The target is the KorA protein.

Target sequence: MQNRTVPMGIALSDVDDAFATGKASNVTIEGHGPKSWRVTFTVPDPRTGEPQLFTVLTQRGKIREWADPRNLLEWLADRYAVSEGSFVMLKEGDNRESEEGEP

Starting nanobody, numbered sequentially along its chain: QVQLVESGGGLVQAGGSLRLSCAASGISIGFVVMAWYRQDPGKQRALVARIASNGNTYYDDSVKGRFTISRDNAKNTVHLQMNSLKPEDTAVYYCNARDYEVEKEYWGQGTQVTVSS

Every structure and outcome here reflects a computed prediction of the interface, not a laboratory measurement.

What does V33N/E103W do to the starting nanobody? It ranks far lower, with no reliable pose. Val33 in CDR1 rests against target Asp78, while Glu103 in CDR3 hydrogen-bonds to target Asn71 and the backbone of Ala67 and Asp68. Tryptophan cannot accept hydrogen bonds as a carboxylate does, a plausible cost, though either mutation could be responsible.

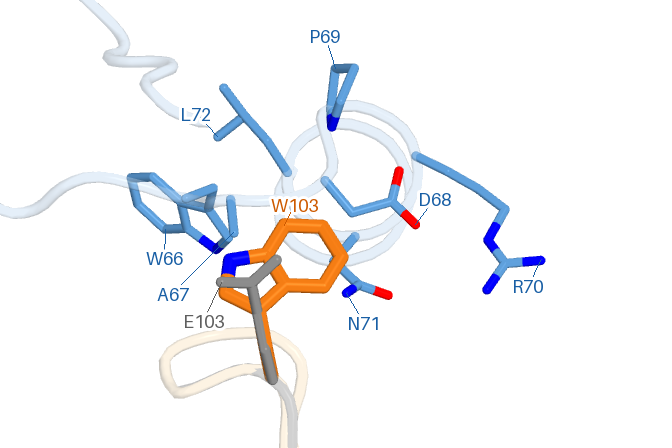
E103W overlaid on the earlier pose near target Trp66, Ala67, Asp68 and Asn71, with the old side chain gray, the new one orange and target residues blue. Each close-up shows one of several predicted models, with close polar atoms joined by dashes; a bond that most other predictions lack is treated as absent in the text.

How does F31M/Y100D fare? It scores far below the starting baseline and cannot be placed with confidence. The binder's Phe31 only grazes the target, but Tyr100 lies against Asn71, Glu74 and Trp75 on a target helix. Aspartate removes that ring and would bring a negative charge near Glu74, probably the greater disturbance.

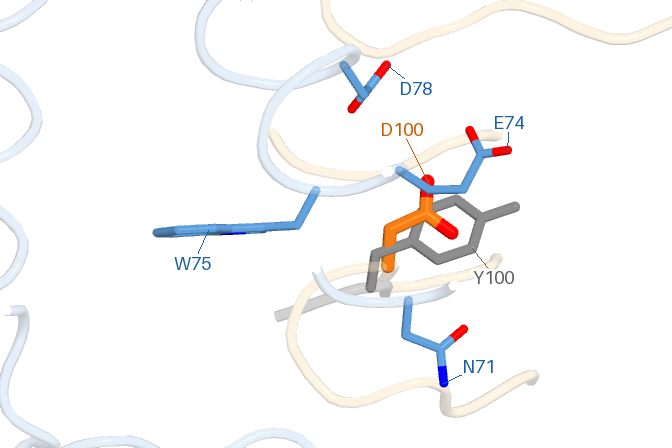
Y100D overlaid on the earlier pose beside target Asn71, Glu74, Trp75 and Asp78.

What happens with Y100N/E103W, both in CDR3? The pair is expected to hurt badly, and the binding geometry becomes uncertain. Asparagine adds no charge but lacks tyrosine's broad face for the target helix, while tryptophan again removes the binder's Glu103 carboxylate. Their separate costs cannot be told apart.

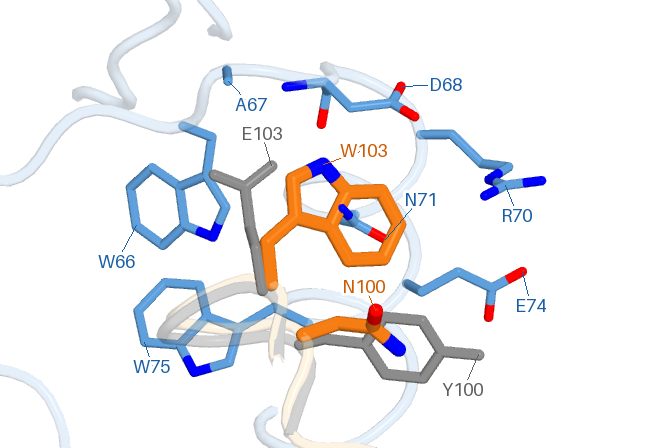
Y100N/E103W superimposed on the earlier pose, with target Trp66, Asp68, Asn71 and Trp75.

Where does Y100D/E101M/E103Y land? Far below the baseline, without a dependable pose. Besides altering binder positions 100 and 103, it removes Glu101's salt bridges to target Arg64 and Arg79. With all of CDR3's main contacts changed together, this round says little about methionine itself.

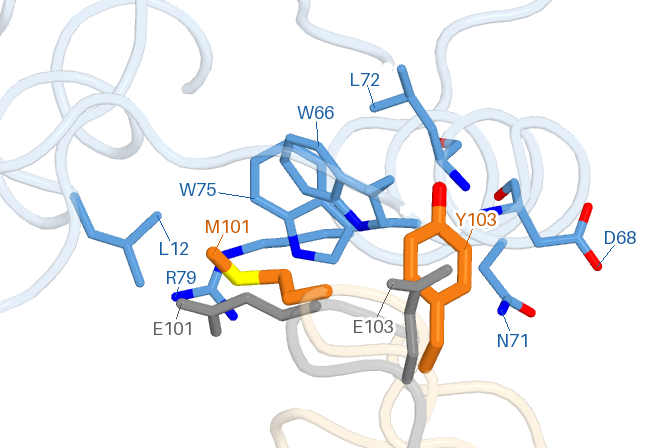
E101M/E103Y overlaid on the earlier pose among target Leu12, Trp66, Asn71 and Trp75.

What is the effect of F31G/Y100F? The design ranks higher and becomes the baseline. The binder's Phe100 keeps the packing against target Asn71, Glu74 and Trp75 and the backbone hydrogen bond to Trp66, so the tyrosine hydroxyl appears dispensable. Gly31 sheds a CDR1 ring that scarcely met the target. These nearly unchanged contacts do not explain the gain.

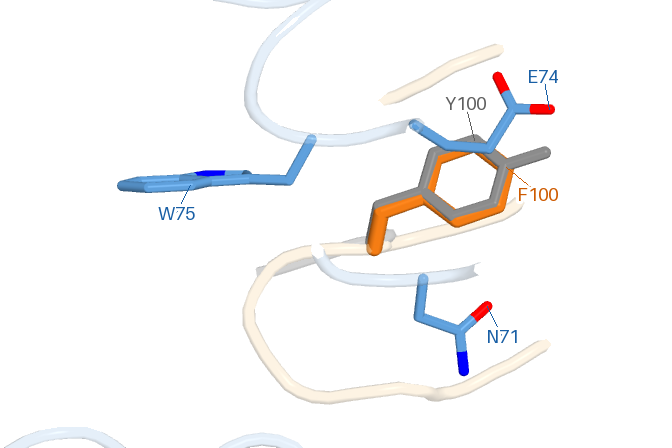
Y100F beside target Asn71, Glu74 and Trp75.

How does the nanobody respond to S53L/N54H in CDR2? It is expected to be a much weaker binder, and no convincing pose emerges. Its Ser53 hydrogen-bonds to target Asp78 through both backbone and side chain, whereas Asn54 makes only slight contact. Leucine removes the hydroxyl and may crowd this close polar fit, although histidine could contribute.

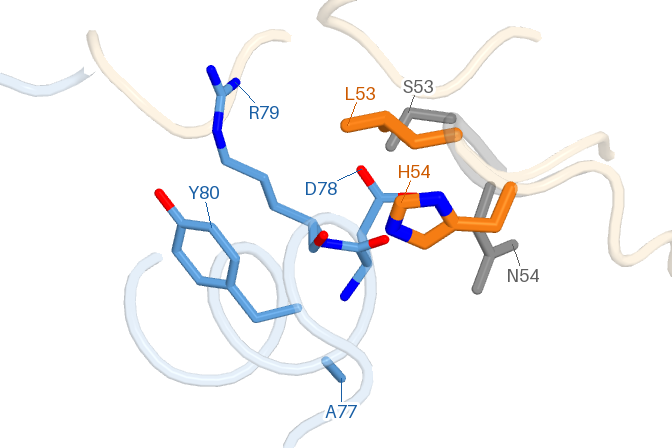
S53L/N54H superimposed on the earlier pose near target Ala77, Asp78, Arg79 and Tyr80.

What follows from N54R/F100I? It scores below the baseline. The binder's Arg54 gains a backbone hydrogen bond to target Asp78 but brings its positive charge close to target Arg79. Ile100 still meets the target helix, yet its backbone bond to Trp66 disappears, and neighboring Glu101 loses packing against target Arg64 and Trp75. Repulsion and a less settled CDR3 are both plausible causes.

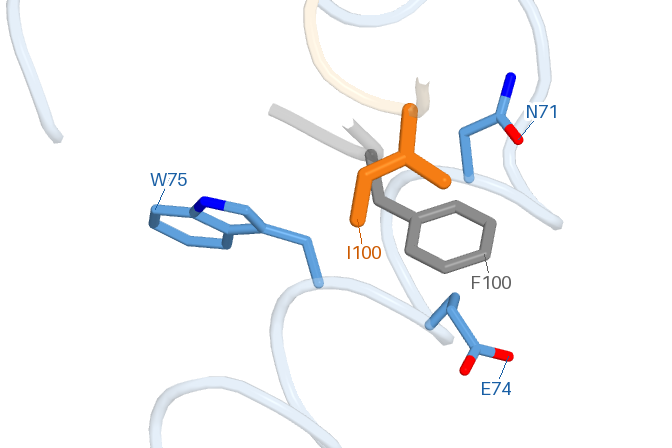
F100I next to target Asn71, Glu74 and Trp75.

What about V32N/V33S/E101F, spanning CDR1 and CDR3? This set is expected to help, and it is carried forward. Phe101 trades a salt bridge with target Arg64 for packing against Leu12, Arg64, Trp66 and Trp75, a largely hydrophobic patch that should suit a ring. Ser33 hydrogen-bonds to target Asp78 where valine merely touched it, and the binder's Ala52 and Asn54 also engage that aspartate. Asn32 has no lasting target contact. No single mutation can take the credit from this round.

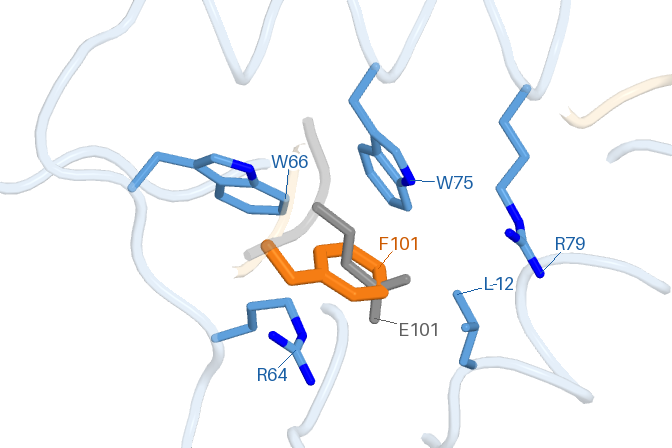
E101F among target Leu12, Arg64, Trp66, Trp75 and Arg79.

How does A52Y/N54K compare? It ranks far lower. Tyr52 still touches target Asp78, but Lys54 loses asparagine's hydrogen bonds to that residue's backbone, and the binder's Ser33 loses its bond too. The larger side chains may disrupt the polar network, which an added contact between Phe101 and target Val56 does not offset.

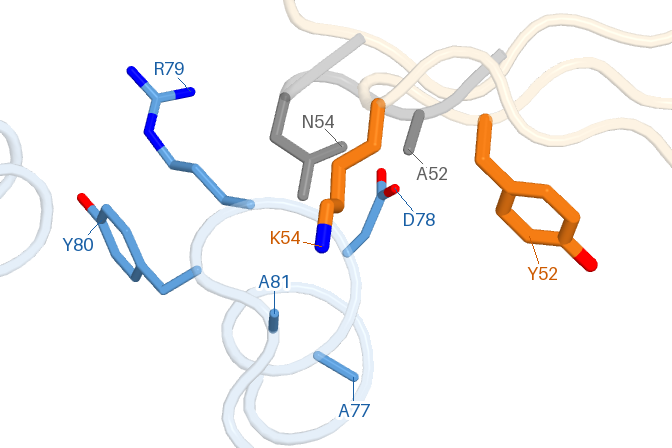
A52Y/N54K near target Ala77, Asp78, Arg79 and Ala81.

What does S53T/N54S/F101E bring? A design expected to be a weaker binder. In CDR2, Thr53 and Ser54 preserve the hydrogen bonds to target Asp78. Glu101 regains its salt bridge with target Arg64 but gives up Leu12, Trp66 and Trp75, and the binder's Arg98 loses a salt bridge to target Glu74. The missing aromatic packing seems the likeliest cause.

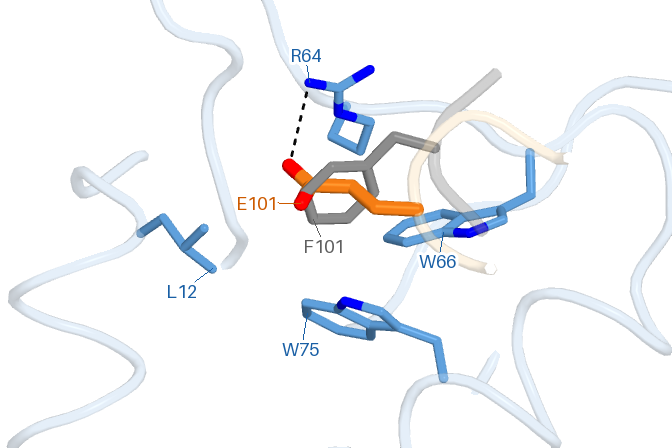
F101E with target Leu12, Arg64, Trp66 and Trp75.

Where does S28T/G31F/Y58N stand? It scores far below the baseline, and its placement is unreliable. The binder's Ser28 and Tyr58 have no consistent target contact, and Gly31 only brushes target Arg79. Direct contacts do not account for the drop; altered loop shape is one possibility.

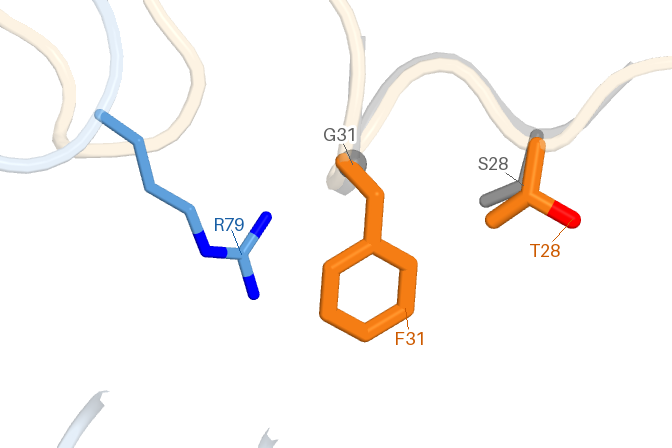
S28T/G31F overlaid on the earlier pose near target Arg79.

What comes of G31F/S33R in CDR1? The pair ranks lower. Phe31 skims target Arg79 just as glycine does, while Arg33 loses serine's hydrogen bond to target Asp78 and hardly contacts it. Opposite charges need suitable geometry to pair, and arginine may be too long here.

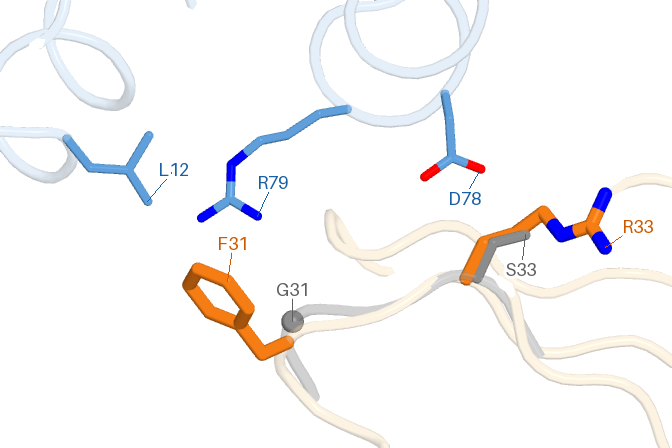
G31F/S33R with target Leu12, Asp78 and Arg79.

How does A52D/S53D affect the design? It is expected to hurt greatly, leaving no trustworthy pose. Both CDR2 positions sit directly against target Asp78 in the baseline. Carboxylates there would probably repel the very residue that this loop holds.

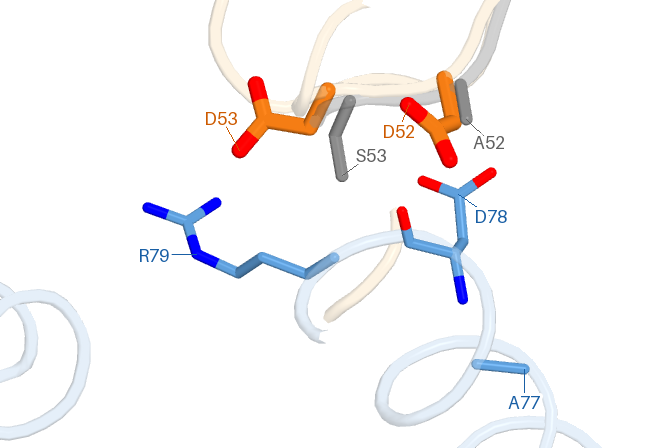
A52D/S53D superimposed on the earlier pose beside target Ala77, Asp78 and Arg79.

What happens with G30S/T57I, in CDR1 and CDR2? It scores above the baseline and replaces it. Neither position contacts the target steadily, before or after. Elsewhere, the binder's Asn54 adds a hydrogen bond to the backbone of target Ala77 and packs against Asp78, and Phe101 reaches target Val56, though Arg98 loses its salt bridge to target Glu74. The benefit is presumably indirect, perhaps through loop positioning.

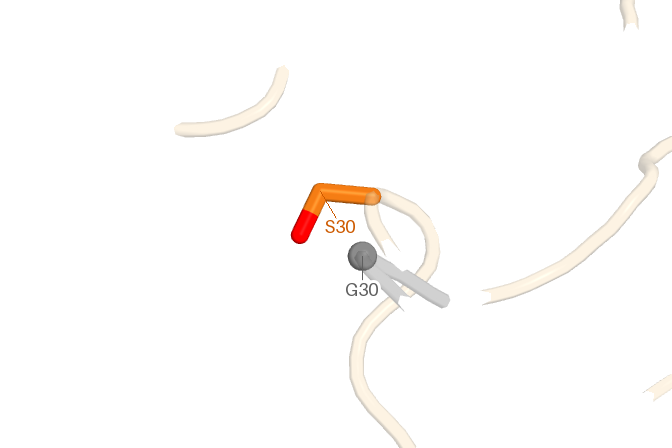
G30S, with no target residue near enough to be drawn.

How does S33E/S53Q/R98T perform? It ranks far lower, with no well-defined pose. Both serines hydrogen-bond to target Asp78, and their replacements are longer, with Glu33 also adding a like charge. Threonine is probably too short to reproduce the hydrogen bond from the binder's Arg98 to target Asn71. Any of these could contribute.

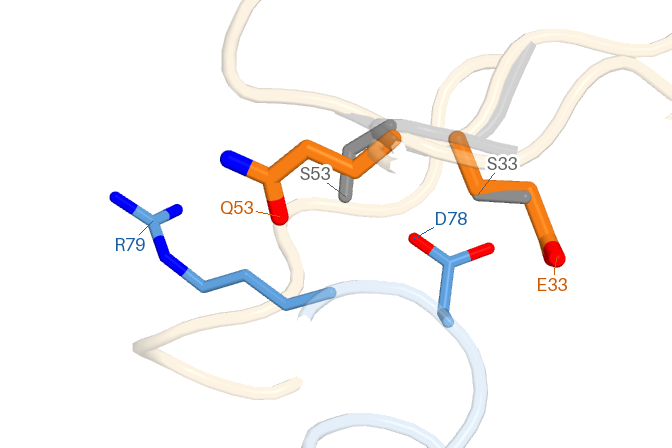
S33E/S53Q overlaid on the earlier pose near target Asp78 and Arg79.

What is the result of S53A/N56R? It ranks about level with the baseline, which stays in place. Ala53 loses the hydroxyl's bonds but keeps its backbone hydrogen bond to target Asp78 and packs against Arg79; Arg56 finds no stable partner on the target. Small size may matter more than the hydroxyl at binder position 53.

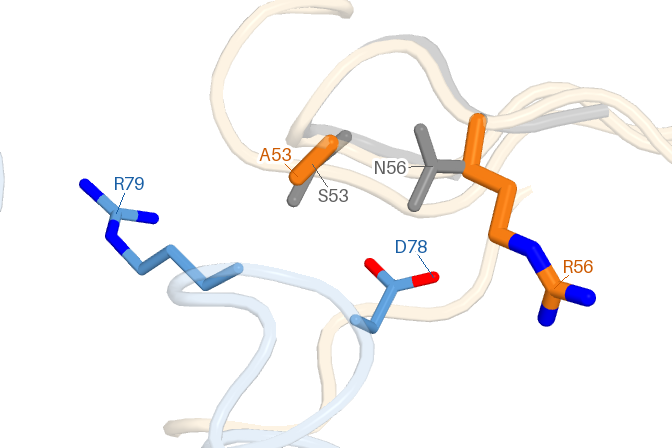
S53A/N56R with target Asp78 and Arg79.

What does F100H/F101D/V102T do in CDR3? The design is expected to be a far weaker binder and cannot be positioned reliably. Histidine makes the ring against the target helix more polar, and aspartate would put a charge into the patch around target Leu12, Val56, Trp66 and Trp75. The binder's Val102 makes little contact, so losing the phenylalanines probably matters most.

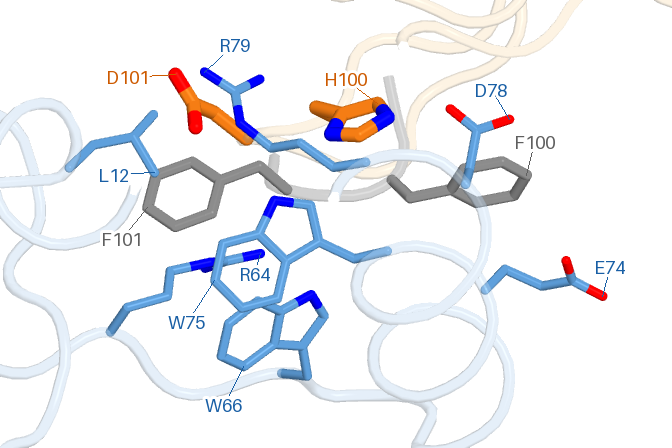
F100H/F101D superimposed on the earlier pose among target Leu12, Trp66, Glu74 and Trp75.

How does N32V/F100Y/F101E, a return to three starting residues, fare? It scores far below the baseline, and the pose shifts. Tyr100 hydrogen-bonds to target Asp78 but loses the backbone bond to Trp66, while Glu101 holds only target Arg64. Val32 makes no steady target contact. The binder's Arg50 gains a salt bridge to Asp78, yet its Ala52, Ser53 and Asn54 each lose a contact, suggesting that the loops depend on one another.

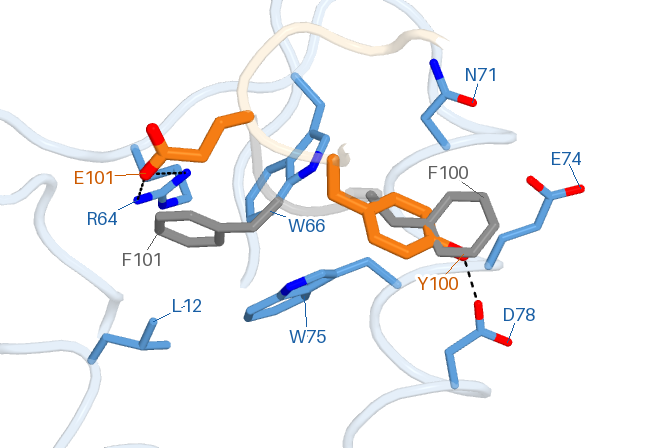
F100Y/F101E near target Arg64, Trp66, Trp75 and Asp78.

Where does G31L/E103V rank? Far lower, and without a credible pose. Valine cannot reproduce Glu103's salt bridge to target Arg64 or its hydrogen bonds to Asn71 and the backbone of Ala67 and Asp68. That loss is a likely cause, although leucine may also disturb the binder's CDR1.

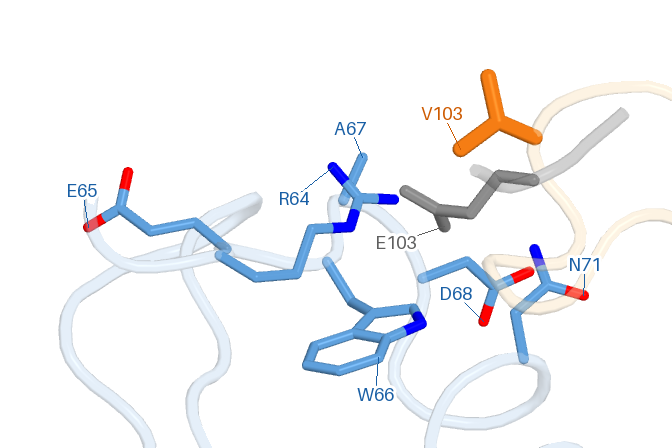
E103V overlaid on the earlier pose beside target Arg64, Ala67, Asp68 and Asn71.

The best design overall carries G30S/F31G/V32N/V33S/T57I/Y100F/E101F. It ranks far higher than the start and has a confidently predicted interface.

Final sequence: QVQLVESGGGLVQAGGSLRLSCAASGISISGNSMAWYRQDPGKQRALVARIASNGNIYYDDSVKGRFTISRDNAKNTVHLQMNSLKPEDTAVYYCNARDFFVEKEYWGQGTQVTVSS

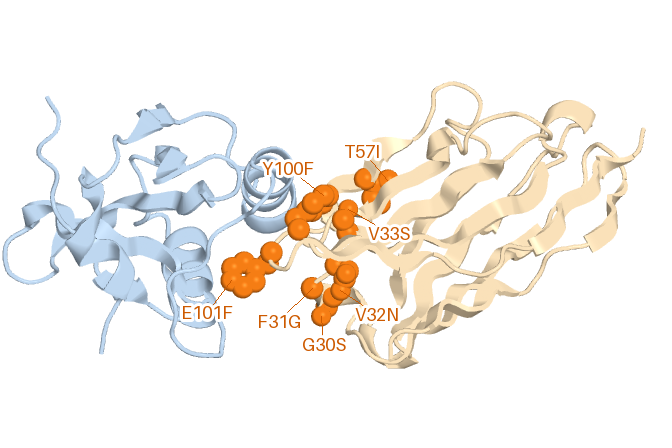
The final complex, with the target pale blue, the binder pale orange and side chains that differ from the start as orange spheres.

Against KorA, the predictions favor a CDR3 that combines aromatic packing with a polar anchor. Phenylalanine at binder position 100 lies along target Asn71, Glu74 and Trp75 while its backbone bonds to Trp66. Phenylalanine at 101 covers the target patch of Leu12, Val56, Trp66 and Trp75, and appears preferable to a glutamate paired with Arg64. At 103, glutamate suits the target's loop backbone and Asn71; every design replacing it ranks far lower, though always with other mutations present.

Around target Asp78, the predictions favor compact binder residues: serine at 33, alanine at 52, serine or perhaps alanine at 53, and a short hydrogen-bonding side chain such as asparagine at 54. Designs that put bulky or charged residues at these positions score lower, as do those that replace Gly31 with a large side chain or give up the hydrophobic rings in CDR3. Because every round combines mutations, these preferences for individual positions remain inferences.